# Fitting an antibody around the tail of a ribonuclease P protein

A leucine at the very end of the target sequence lay between the two variable domains of the starting antibody, surrounded largely by aromatic side chains. The target was the ribonuclease P protein component from the Terrabacteria group, and the binder was an antibody Fv. Every structure and outcome here was computed, and none was confirmed by experiment.

Target sequence: MNKQYRVKRNEDIEAILKKKDSYSNKYFVVYKKENHEANNFRYAISVGKKIGNAVIRNKVKRQLRSAIDSILLPTSKMDVFVVAKKSILDISYAEMVKQLIYMFNKLNIENKGAKL

Starting antibody: VH: EVQLQESGPSLVKPSQTLSLTCSVTGDSITSGYWSWIRKFPGNKLEYMGYINFSGSTRYHPSLKSRISITRDTSKNQYYLQLNSVTTEDTATYYCASNTKDVWGAGTTVTVSS VL: DIVLTQSPATLSVTPGDSVSLSCRASQSLNVFFHWYQQKSHESPRLLIKYIDTLDSGIPSRFSGSGSGTDFTLSINSVETEDFGMYFCQQSKNFPFTFGGGTKLEIK

Structure prediction before any mutation:
């Protein structure tokens, strides 16, 4: 678990949302904000109660953390907030990773998924 | 629609610097990732490195002491510089867009006295 | 570096045959595995990205499968235009690396 990459303060999450620099697809919304005060990539995840019960929500949270950790580049000075949508339950972990890569590329968020 | 074209010398002497240009049309180099890859005699491919949308670079560790990838956003071009070449650097050099999955036509560079 | 080992080195087939090309990785790749084709005198072309997703414009006779360390490119009913080199590539860890290639040639 790479806790060093987690946005922990509510005011930092609010700052990401206020930037309104985001992209949305069927599975999630991704918000970003450049953060020149941080030395590394940081992120937060929201999995709302409408997604499912606590067991389901905790599974989705673990999957999303693992997926983001697999594609992030530590030296990027970027704060990212990912909000899950209910359709995320309809896709595999592998597809979740592919969709996150697509979203990061769409938003010019540096990531390991830059193949070639 | 997106096109990449390599240009530069086809012959370079040992110990000299290899300099290549990739000219990009149909997309801006201020978006995505822009790579240099080479293919050695014998069909071995090596990913040399990239420059991304912000100007940040990553280089193959074996080349790190002698490679430089730079860009000129006003010309929409990015460049490869490889110092202190040897005959082992003889290869076909490709530039490529990772975002559009497009490669240039390639340019063959021979390192020979 | 992650090593990709392709087999066989050469496949000699008749048009209409169905074939499979193998690529093995020295460590697990998650989804960060891709296939390229390179015909004589051409640049490499992406065929399949992220294990099993066909790139735009690639004929449906091509398919990818596998997981972990073992990956397969399948061509159902080889056509004359399919002869050439096939390379696997990983993008899990930098430096990104390629396999040594499989040559698909006419029998």
């Amino acid at each position: 678990m790479n806790k060093q990459y987690r946005v922990k303060r509510n005011e930092d999450i609010e700052a990401i949302l206020k930037k309104k620099d985001s992209y949305s697809n069927k599975y999630f919304v991704v918000y970003k904000k450049e953060n020149h005060e941080a030395n590394n990539f940081r992120y937060a995840i929201s999995v709302g109660k409408k997604i499912g019960n606590a067991v389901i929500r905790n599974k989705v949270k673990r999957q999303l953390r693992s997926a983001i950790d697999s594609i992030l580049l530590p030296t990027s000075k970027m704060d990212v907030f990912v909000v899950a949508k209910k359709s995320i339950l309809d896709i595999s972990y592998a597809e979740m990773v592919k969709q996150l890569i697509y979203m990061f590329n769409k938003l010019n968020i540096e990531n390991k998924g830059a193949k070639l | 629609e997106v096109q990449l074209q390599e240009s530069g010398p086809s012959l370079v002497k040992p110990s000299q610097t290899l300099s290549l240009t990739c000219s990009v049309t149909g997309d801006s180099i201020t978006s995505g990732y822009w790579s240099w890859i080479r293919k050695f005699p014998g069909n071995k491919l090596e990913y040399m490195g990239y420059i991304n949308f912000s100007g940040s670079t990553r280089y193959h560790p074996s080349l790190k002491s002698r490679i430089s990838i730079t860009r000129d956003t006003s010309k929409n071009q990015y460049y490869l510089q490889l110092n202190s070449v040897t005959t082992e650097d003889t290869a076909t050099y490709y530039c490529a867009s990772n975002t559009k999955d497009v490669w240039g036509a390639g340019t063959t560079v021979t390192v020979s006295s | 570096d992650i090593v990709l080992t392709q087999s066989p080195a050469t496949l000699s087939v008749t048009p209409g045959d169905s074939v499979s090309l193998s690529c093995r990785a020295s460590q697990s790749l998650n989804v960060f595995f891709h296939w390229y084709q390179q015909k004589s005198h051409e640049s490499p072309r992406l065929l399949i990205k992220y294990i099993d997703t066909l790139d735009s414009g690639i004929p449906s006779r091509f398919s990818g499968s596998g997981s972990g360390t073992d990956f397969t490119l399948s061509i159902n009913s080889v056509e004359t235009e399919d002869f050439g080199m096939y390379f696997c590539q990983q993008s899990k860890n930098f430096p990104f690396t390629f396999g040594g290639g499989t040559k698909l040639e006419i029998k």

Numbering runs sequentially along each chain, without an antibody numbering scheme. The site comprised the target's tail, from Asn108 to Leu116, and a neighbouring, mostly helical surface bearing Ile71, Val97, Lys98 and Ile101. Each variant was compared with its parent sequence, the best design up to that point, and its edits were discarded unless stated otherwise.

## 1. Heavy-chain p.Tyr33Val/p.Asp101Trp

Within the heavy chain, p.Tyr33Val/p.Asp101Trp greatly decreased predicted affinity. Heavy-chain Tyr33 had rested against target Glu110 and Ala114 and hydrogen-bonded to the Asn111 backbone, while heavy-chain Asp101 had formed a salt bridge with target Lys115. Valine lacks the hydroxyl and tryptophan the charge, but the variant could not be placed reliably, and neither edit could be singled out.

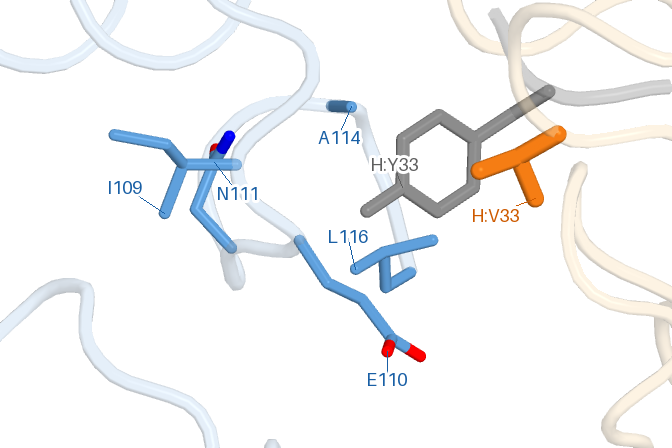
Heavy-chain p.Tyr33Val is shown near target Glu110, Asn111 and Ala114, with the old side chain gray, the new one orange and target residues blue. In every panel, a dashed line is a polar contact in that particular model; the text goes by what most predictions agree on, which may be fewer bonds.

## 2. Heavy-chain p.Phe53Val / light-chain p.Val31Thr

Combining heavy-chain p.Phe53Val with light-chain p.Val31Thr gave a large predicted affinity loss. Heavy-chain Phe53 had lain against target Asn108 and Glu110, and light-chain Val31 against target Ala94 and Val97. Shrinking one side chain and making the other polar may have weakened both patches, although no dependable arrangement of the complex emerged to show this.

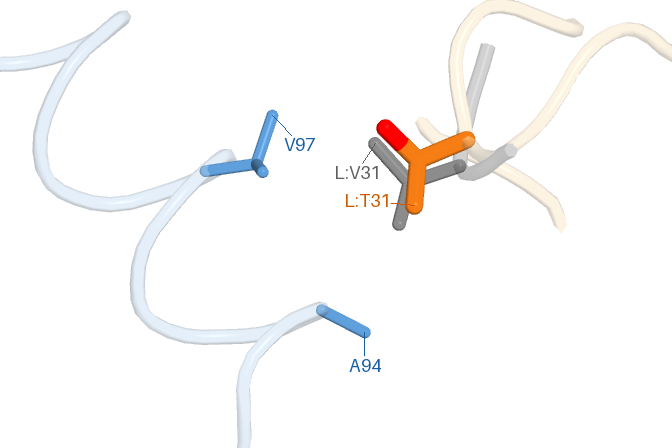
Light-chain p.Val31Thr is shown beside target Ala94 and Val97.

## 3. Heavy-chain p.Asn98Leu / light-chain p.Ser91Thr

Heavy-chain p.Asn98Leu with light-chain p.Ser91Thr made for a worse predicted binder. Heavy-chain Leu98 still touched target Leu116 and made a backbone hydrogen bond to Lys115, but light-chain Thr91 lost serine's contact with that lysine. Heavy-chain Trp103 and light-chain Tyr36 also let go of target Leu116, suggesting that the new side chains had disturbed the tail's seating.

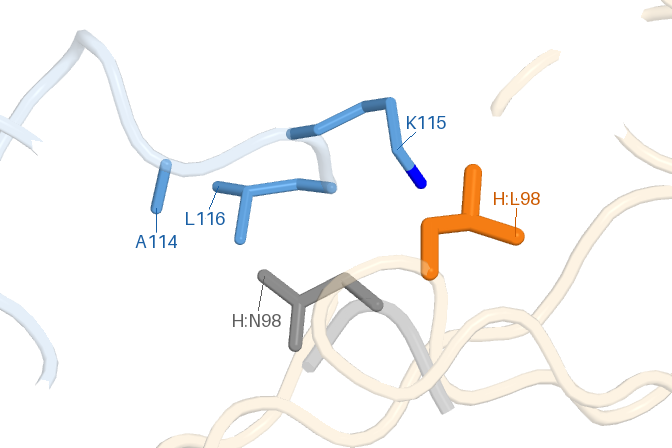
Heavy-chain p.Asn98Leu is shown with target Ala114, Lys115 and Leu116.

## 4. Heavy-chain p.Ser31Met / light-chain p.Thr53Asp

When introduced together, heavy-chain p.Ser31Met and light-chain p.Thr53Asp improved predicted binding, and both entered the parent sequence. In CDR-H1, methionine settled against target Asn108, which serine had only grazed. In CDR-L2, aspartate replaced a hydrogen bond to target Lys98 with a salt bridge, although it also approached the negatively charged target Glu95. Either the longer reach or the new charge pairing could have supplied the gain.

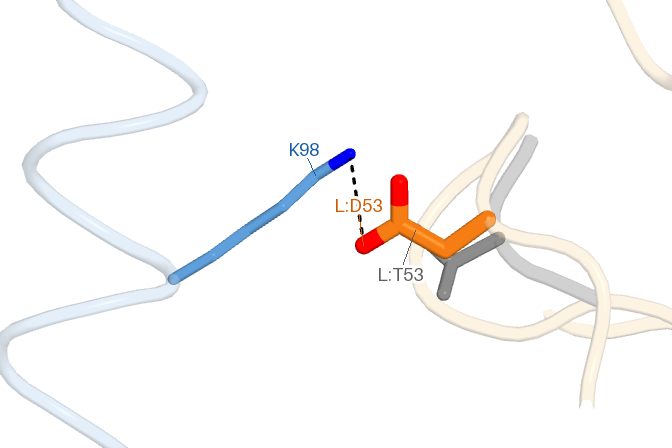
Light-chain p.Thr53Asp is shown beside target Lys98.

## 5. Light-chain p.Ser91Thr

Swapped alone into the parent sequence, light-chain p.Ser91Thr impaired predicted binding. This CDR-L3 position still touched target Lys115, but light-chain Gln89 lost its hydrogen bond to that lysine's backbone, and light-chain Phe96 lost contact with target Ala114. Threonine adds only a methyl group to serine, so space beside the tail was probably tight.

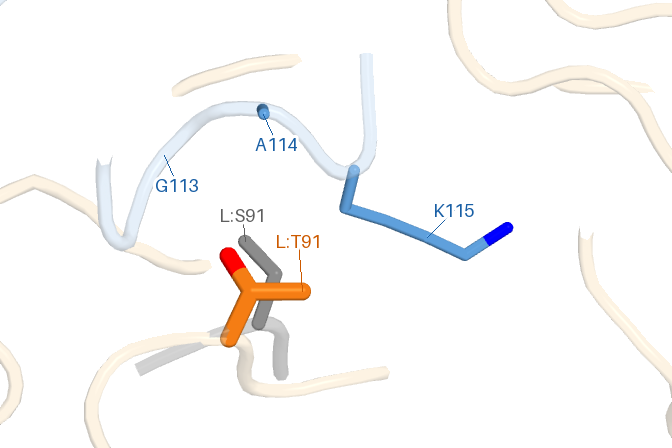
Light-chain p.Ser91Thr is shown with target Gly113, Ala114 and Lys115.

## 6. Light-chain p.Asp53Ile

Within the light chain, p.Asp53Ile decreased predicted affinity. Isoleucine still lay against target Lys98 and removed the like-charge encounter with target Glu95, but it could not form the salt bridge. This single edit suggested that attraction to the lysine had outweighed repulsion from the glutamate.

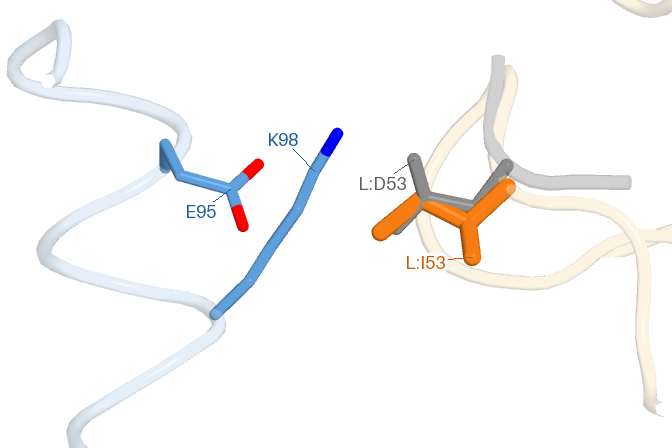
Light-chain p.Asp53Ile is shown with target Glu95 and Lys98.

## 7. Heavy-chain p.Asn52Phe

Heavy-chain p.Asn52Phe brought a predicted affinity gain and was carried forward. Asparagine in this CDR-H2 position had hydrogen-bonded to target Glu110, whereas phenylalanine spread across target Asn108, Ile109 and Glu110. Heavy-chain Phe53 lost contact with the glutamate, but heavy-chain Tyr33 and Tyr50 closed against it, with Tyr50 supplying a hydrogen bond. The ring apparently added a broad contact surface while a neighbour took over the polar role.

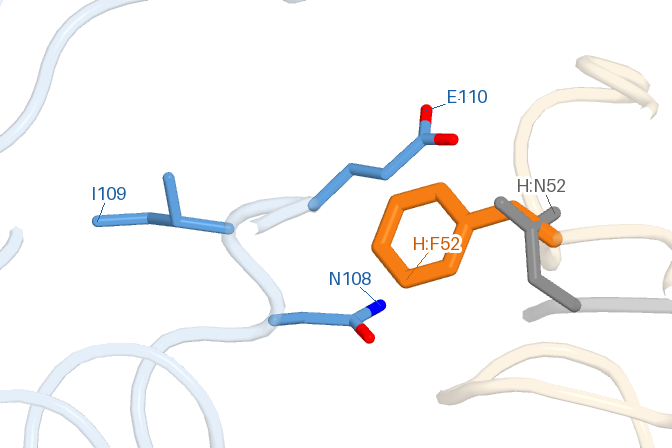
Heavy-chain p.Asn52Phe is shown with target Asn108, Ile109 and Glu110.

## 8. Heavy-chain p.Gly32Leu / light-chain p.Lys49Ser

Heavy-chain p.Gly32Leu with light-chain p.Lys49Ser made for a worse binder in the prediction. The leucine kept glycine's backbone hydrogen bond to target Asn108 and added packing against target Asn105 and Asn108. However, the shortened light-chain framework residue scarcely reached target Lys115, and light-chain Phe32 lost contact with target Gly113. Crowding by leucine or the loss of lysine's long side chain could each have contributed.

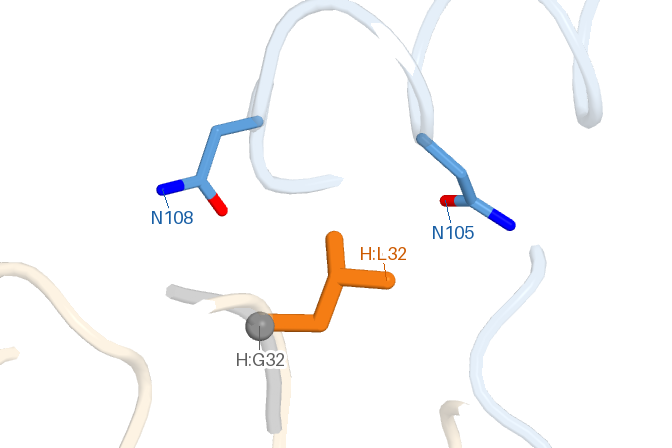
Heavy-chain p.Gly32Leu is shown beside target Asn105 and Asn108.

## 9. Heavy-chain p.Ala96Trp

When introduced into CDR-H3, heavy-chain p.Ala96Trp impaired modelled binding. Alanine had touched target Leu116, whereas tryptophan met target Lys115. New contacts appeared, including hydrogen bonds from light-chain Tyr36 and Tyr50 to that lysine, but heavy-chain Tyr47 and Asn98 lost their hydrogen bonds to the tail's backbone. The bulky indole probably displaced the tail from a better fit.

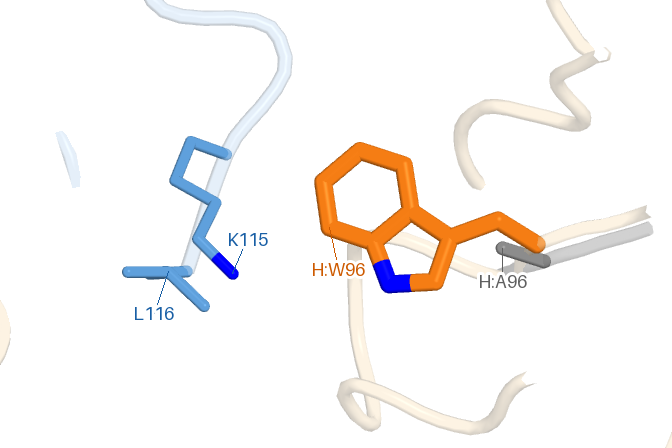
Heavy-chain p.Ala96Trp is shown with target Lys115 and Leu116.

## 10. Heavy-chain p.Phe52Met / light-chain p.Phe32Met

Swapped into the parent sequence, heavy-chain p.Phe52Met and light-chain p.Phe32Met severely impaired predicted binding. Heavy-chain Met52 touched only target Glu110, which lost its contacts with heavy-chain Tyr33 and Tyr50. Light-chain Met32 retained the ring's partners, target Ile71, Ile101 and Gly113. The visible losses were thus on the heavy-chain side, though flexible methionine may have been a poor substitute for a flat ring at either site.

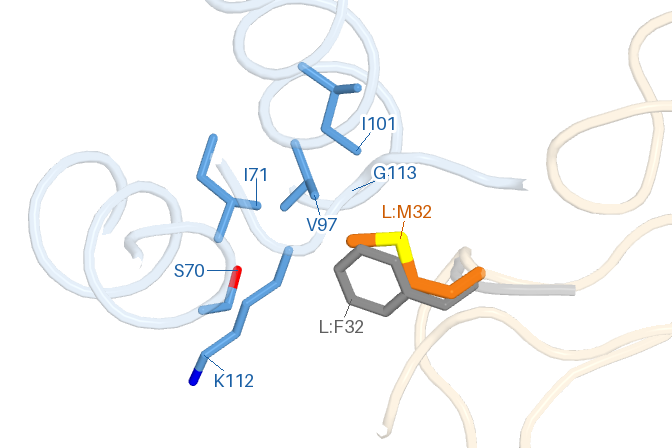
Light-chain p.Phe32Met is shown with target Ile71, Ile101 and Gly113.

## 11. Light-chain p.Phe32Leu/p.Ser91Glu

Within the light chain, p.Phe32Leu/p.Ser91Glu sharply decreased predicted affinity. The edits removed the ring beside target Ile71, Ile101 and Gly113 and put an acid where serine had touched target Lys115. Despite its complementary charge, glutamate may have been too large for a position where even threonine had fared poorly. The modelled complex was too uncertain to check this.

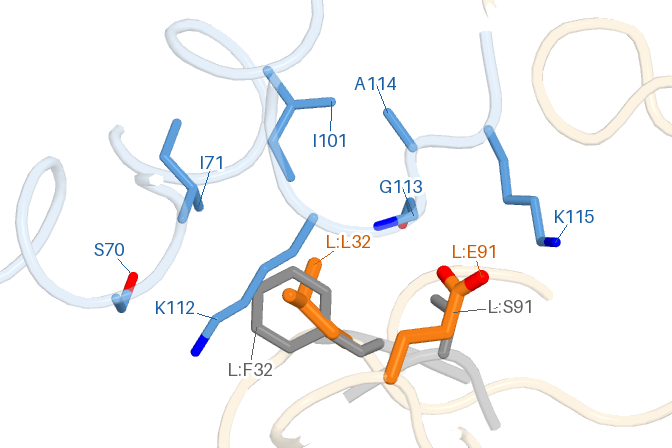
Light-chain p.Phe32Leu/p.Ser91Glu is shown with target Ile71, Ile101, Gly113 and Lys115.

## 12. Heavy-chain p.Phe53Ser / light-chain p.Asn30Leu

Heavy-chain p.Phe53Ser with light-chain p.Asn30Leu gave a predicted affinity gain, and both edits were kept. Heavy-chain Ser53 hydrogen-bonded to target Asn108, against which phenylalanine had simply rested. In CDR-L1, light-chain Asn30 had only brushed target Ser70 and Tyr93, whereas leucine nestled against target Tyr93 and Val97. Each edit plausibly matched its surroundings better, one polar and one hydrophobic, but their contributions were not separated.

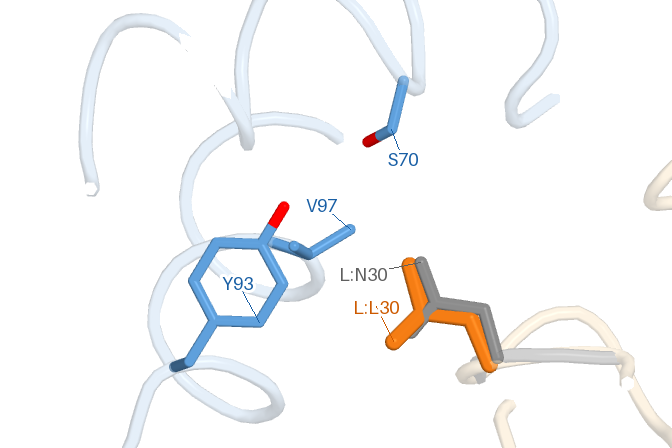
Light-chain p.Asn30Leu is shown with target Ser70, Tyr93 and Val97.

## 13. Heavy-chain p.Met31Ile/p.Phe52Pro

Heavy-chain p.Met31Ile/p.Phe52Pro made for a far worse predicted binder. Isoleucine preserved the contact with target Asn108, but proline lost the ring's contact there and hardly reached target Glu110. Despite new contacts elsewhere, heavy-chain Gly32, Tyr33 and Ser35 lost hydrogen bonds to target Asn108, Asn111 and Leu116, respectively. Proline's constrained backbone or isoleucine's branching may have shifted the loops along the tail.

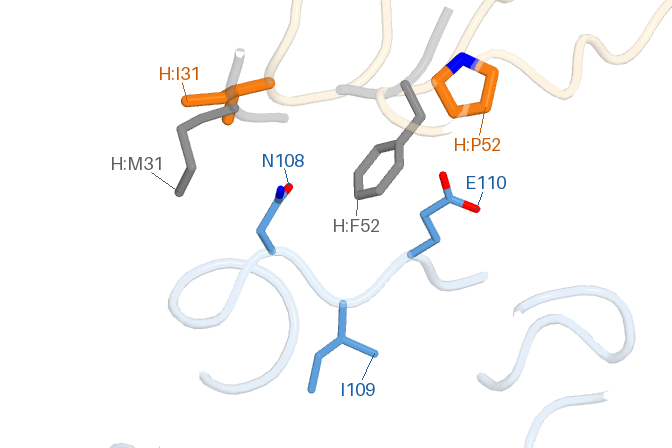
Heavy-chain p.Met31Ile/p.Phe52Pro is shown with target Asn108, Ile109 and Glu110.

## 14. Light-chain p.Phe32Leu/p.Asp52Gln

When introduced into the light chain, p.Phe32Leu/p.Asp52Gln impaired predicted binding. Leucine lost target Ile71 and only skimmed Ile101 and Gly113. Neutral glutamine gave up the salt bridge to target Lys98, and the backbone hydrogen bond from light-chain Tyr50 to that lysine also disappeared. Both hydrophobic coverage and charge pairing suffered, so either could have caused the decline.

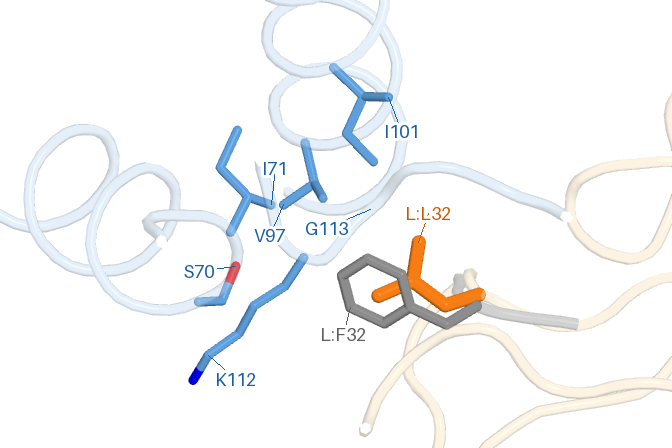
Light-chain p.Phe32Leu is shown with target Ile71, Ile101 and Gly113.

## 15. Heavy-chain p.Arg58Leu / light-chain p.Val31Leu

Swapped into the parent sequence, heavy-chain p.Arg58Leu and light-chain p.Val31Leu greatly impaired predicted binding. The heavy-chain edit removed only glancing contacts with target Leu73 and Glu110, and light-chain Leu31 kept valine's partners, target Ala94, Val97 and Lys98. These local contacts did not explain so large a drop. Farther away, heavy-chain Ser35 and Tyr47 lost hydrogen bonds to the target Leu116 backbone, hinting at an indirect effect.

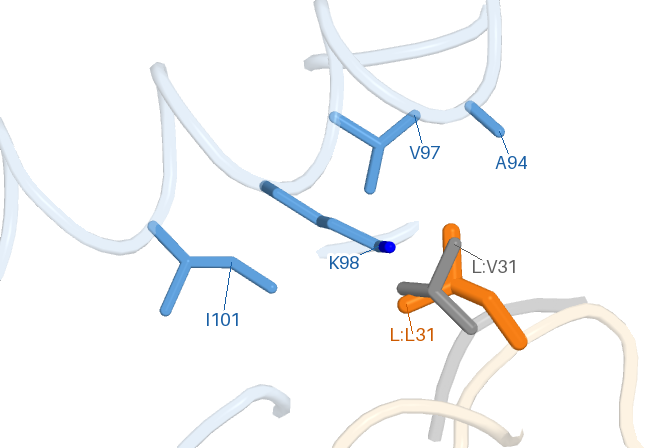
Light-chain p.Val31Leu is shown with target Ala94, Val97 and Lys98.

## The final design and the target's preferences

Variant 12 was the best design overall, with far better predicted binding than the starting antibody. It carried heavy-chain p.Ser31Met/p.Asn52Phe/p.Phe53Ser and light-chain p.Asn30Leu/p.Thr53Asp.

Final antibody: VH: EVQLQESGPSLVKPSQTLSLTCSVTGDSITMGYWSWIRKFPGNKLEYMGYIFSSGSTRYHPSLKSRISITRDTSKNQYYLQLNSVTTEDTATYYCASNTKDVWGAGTTVTVSS VL: DIVLTQSPATLSVTPGDSVSLSCRASQSLLVFFHWYQQKSHESPRLLIKYIDDLDSGIPSRFSGSGSGTDFTLSINSVETEDFGMYFCQQSKNFPFTFGGGTKLEIK

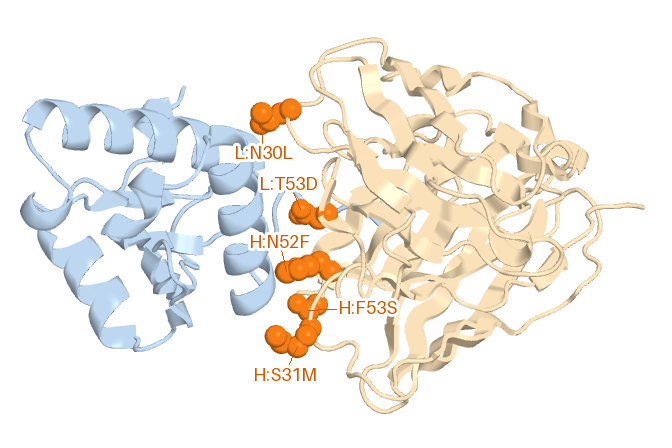
The final complex is shown with the target pale blue, the binder pale orange and the side chains that differ from the start as orange spheres.

Along target Asn108 to Asn111, the predictions favored an aromatic ring at heavy-chain position 52, supported by the hydrogen-bonding heavy-chain Tyr33 and Tyr50. Heavy-chain Met31 and Ser53 also appeared to suit this stretch, though each arrived with a second edit.

On the helical surface, they favored hydrophobic light-chain Leu30, Val31 and Phe32, with acidic light-chain Asp52 and Asp53 paired to target Lys98. Of these positions, only light-chain 53 was tested alone.

Around target Lys115 and Leu116, they favored preserving the pocket: small residues at light-chain 91 and heavy-chain 96, an aromatic lining, the charge of heavy-chain Asp101, and hydrogen bonds to the tail's backbone from heavy-chain Ser35, Tyr47 and Asn98 and light-chain Gln89. The predictions argued against adding bulk to that pocket, neutralizing the acids that met the target's lysines, or removing the rings at heavy-chain positions 33 and 52 and light-chain position 32.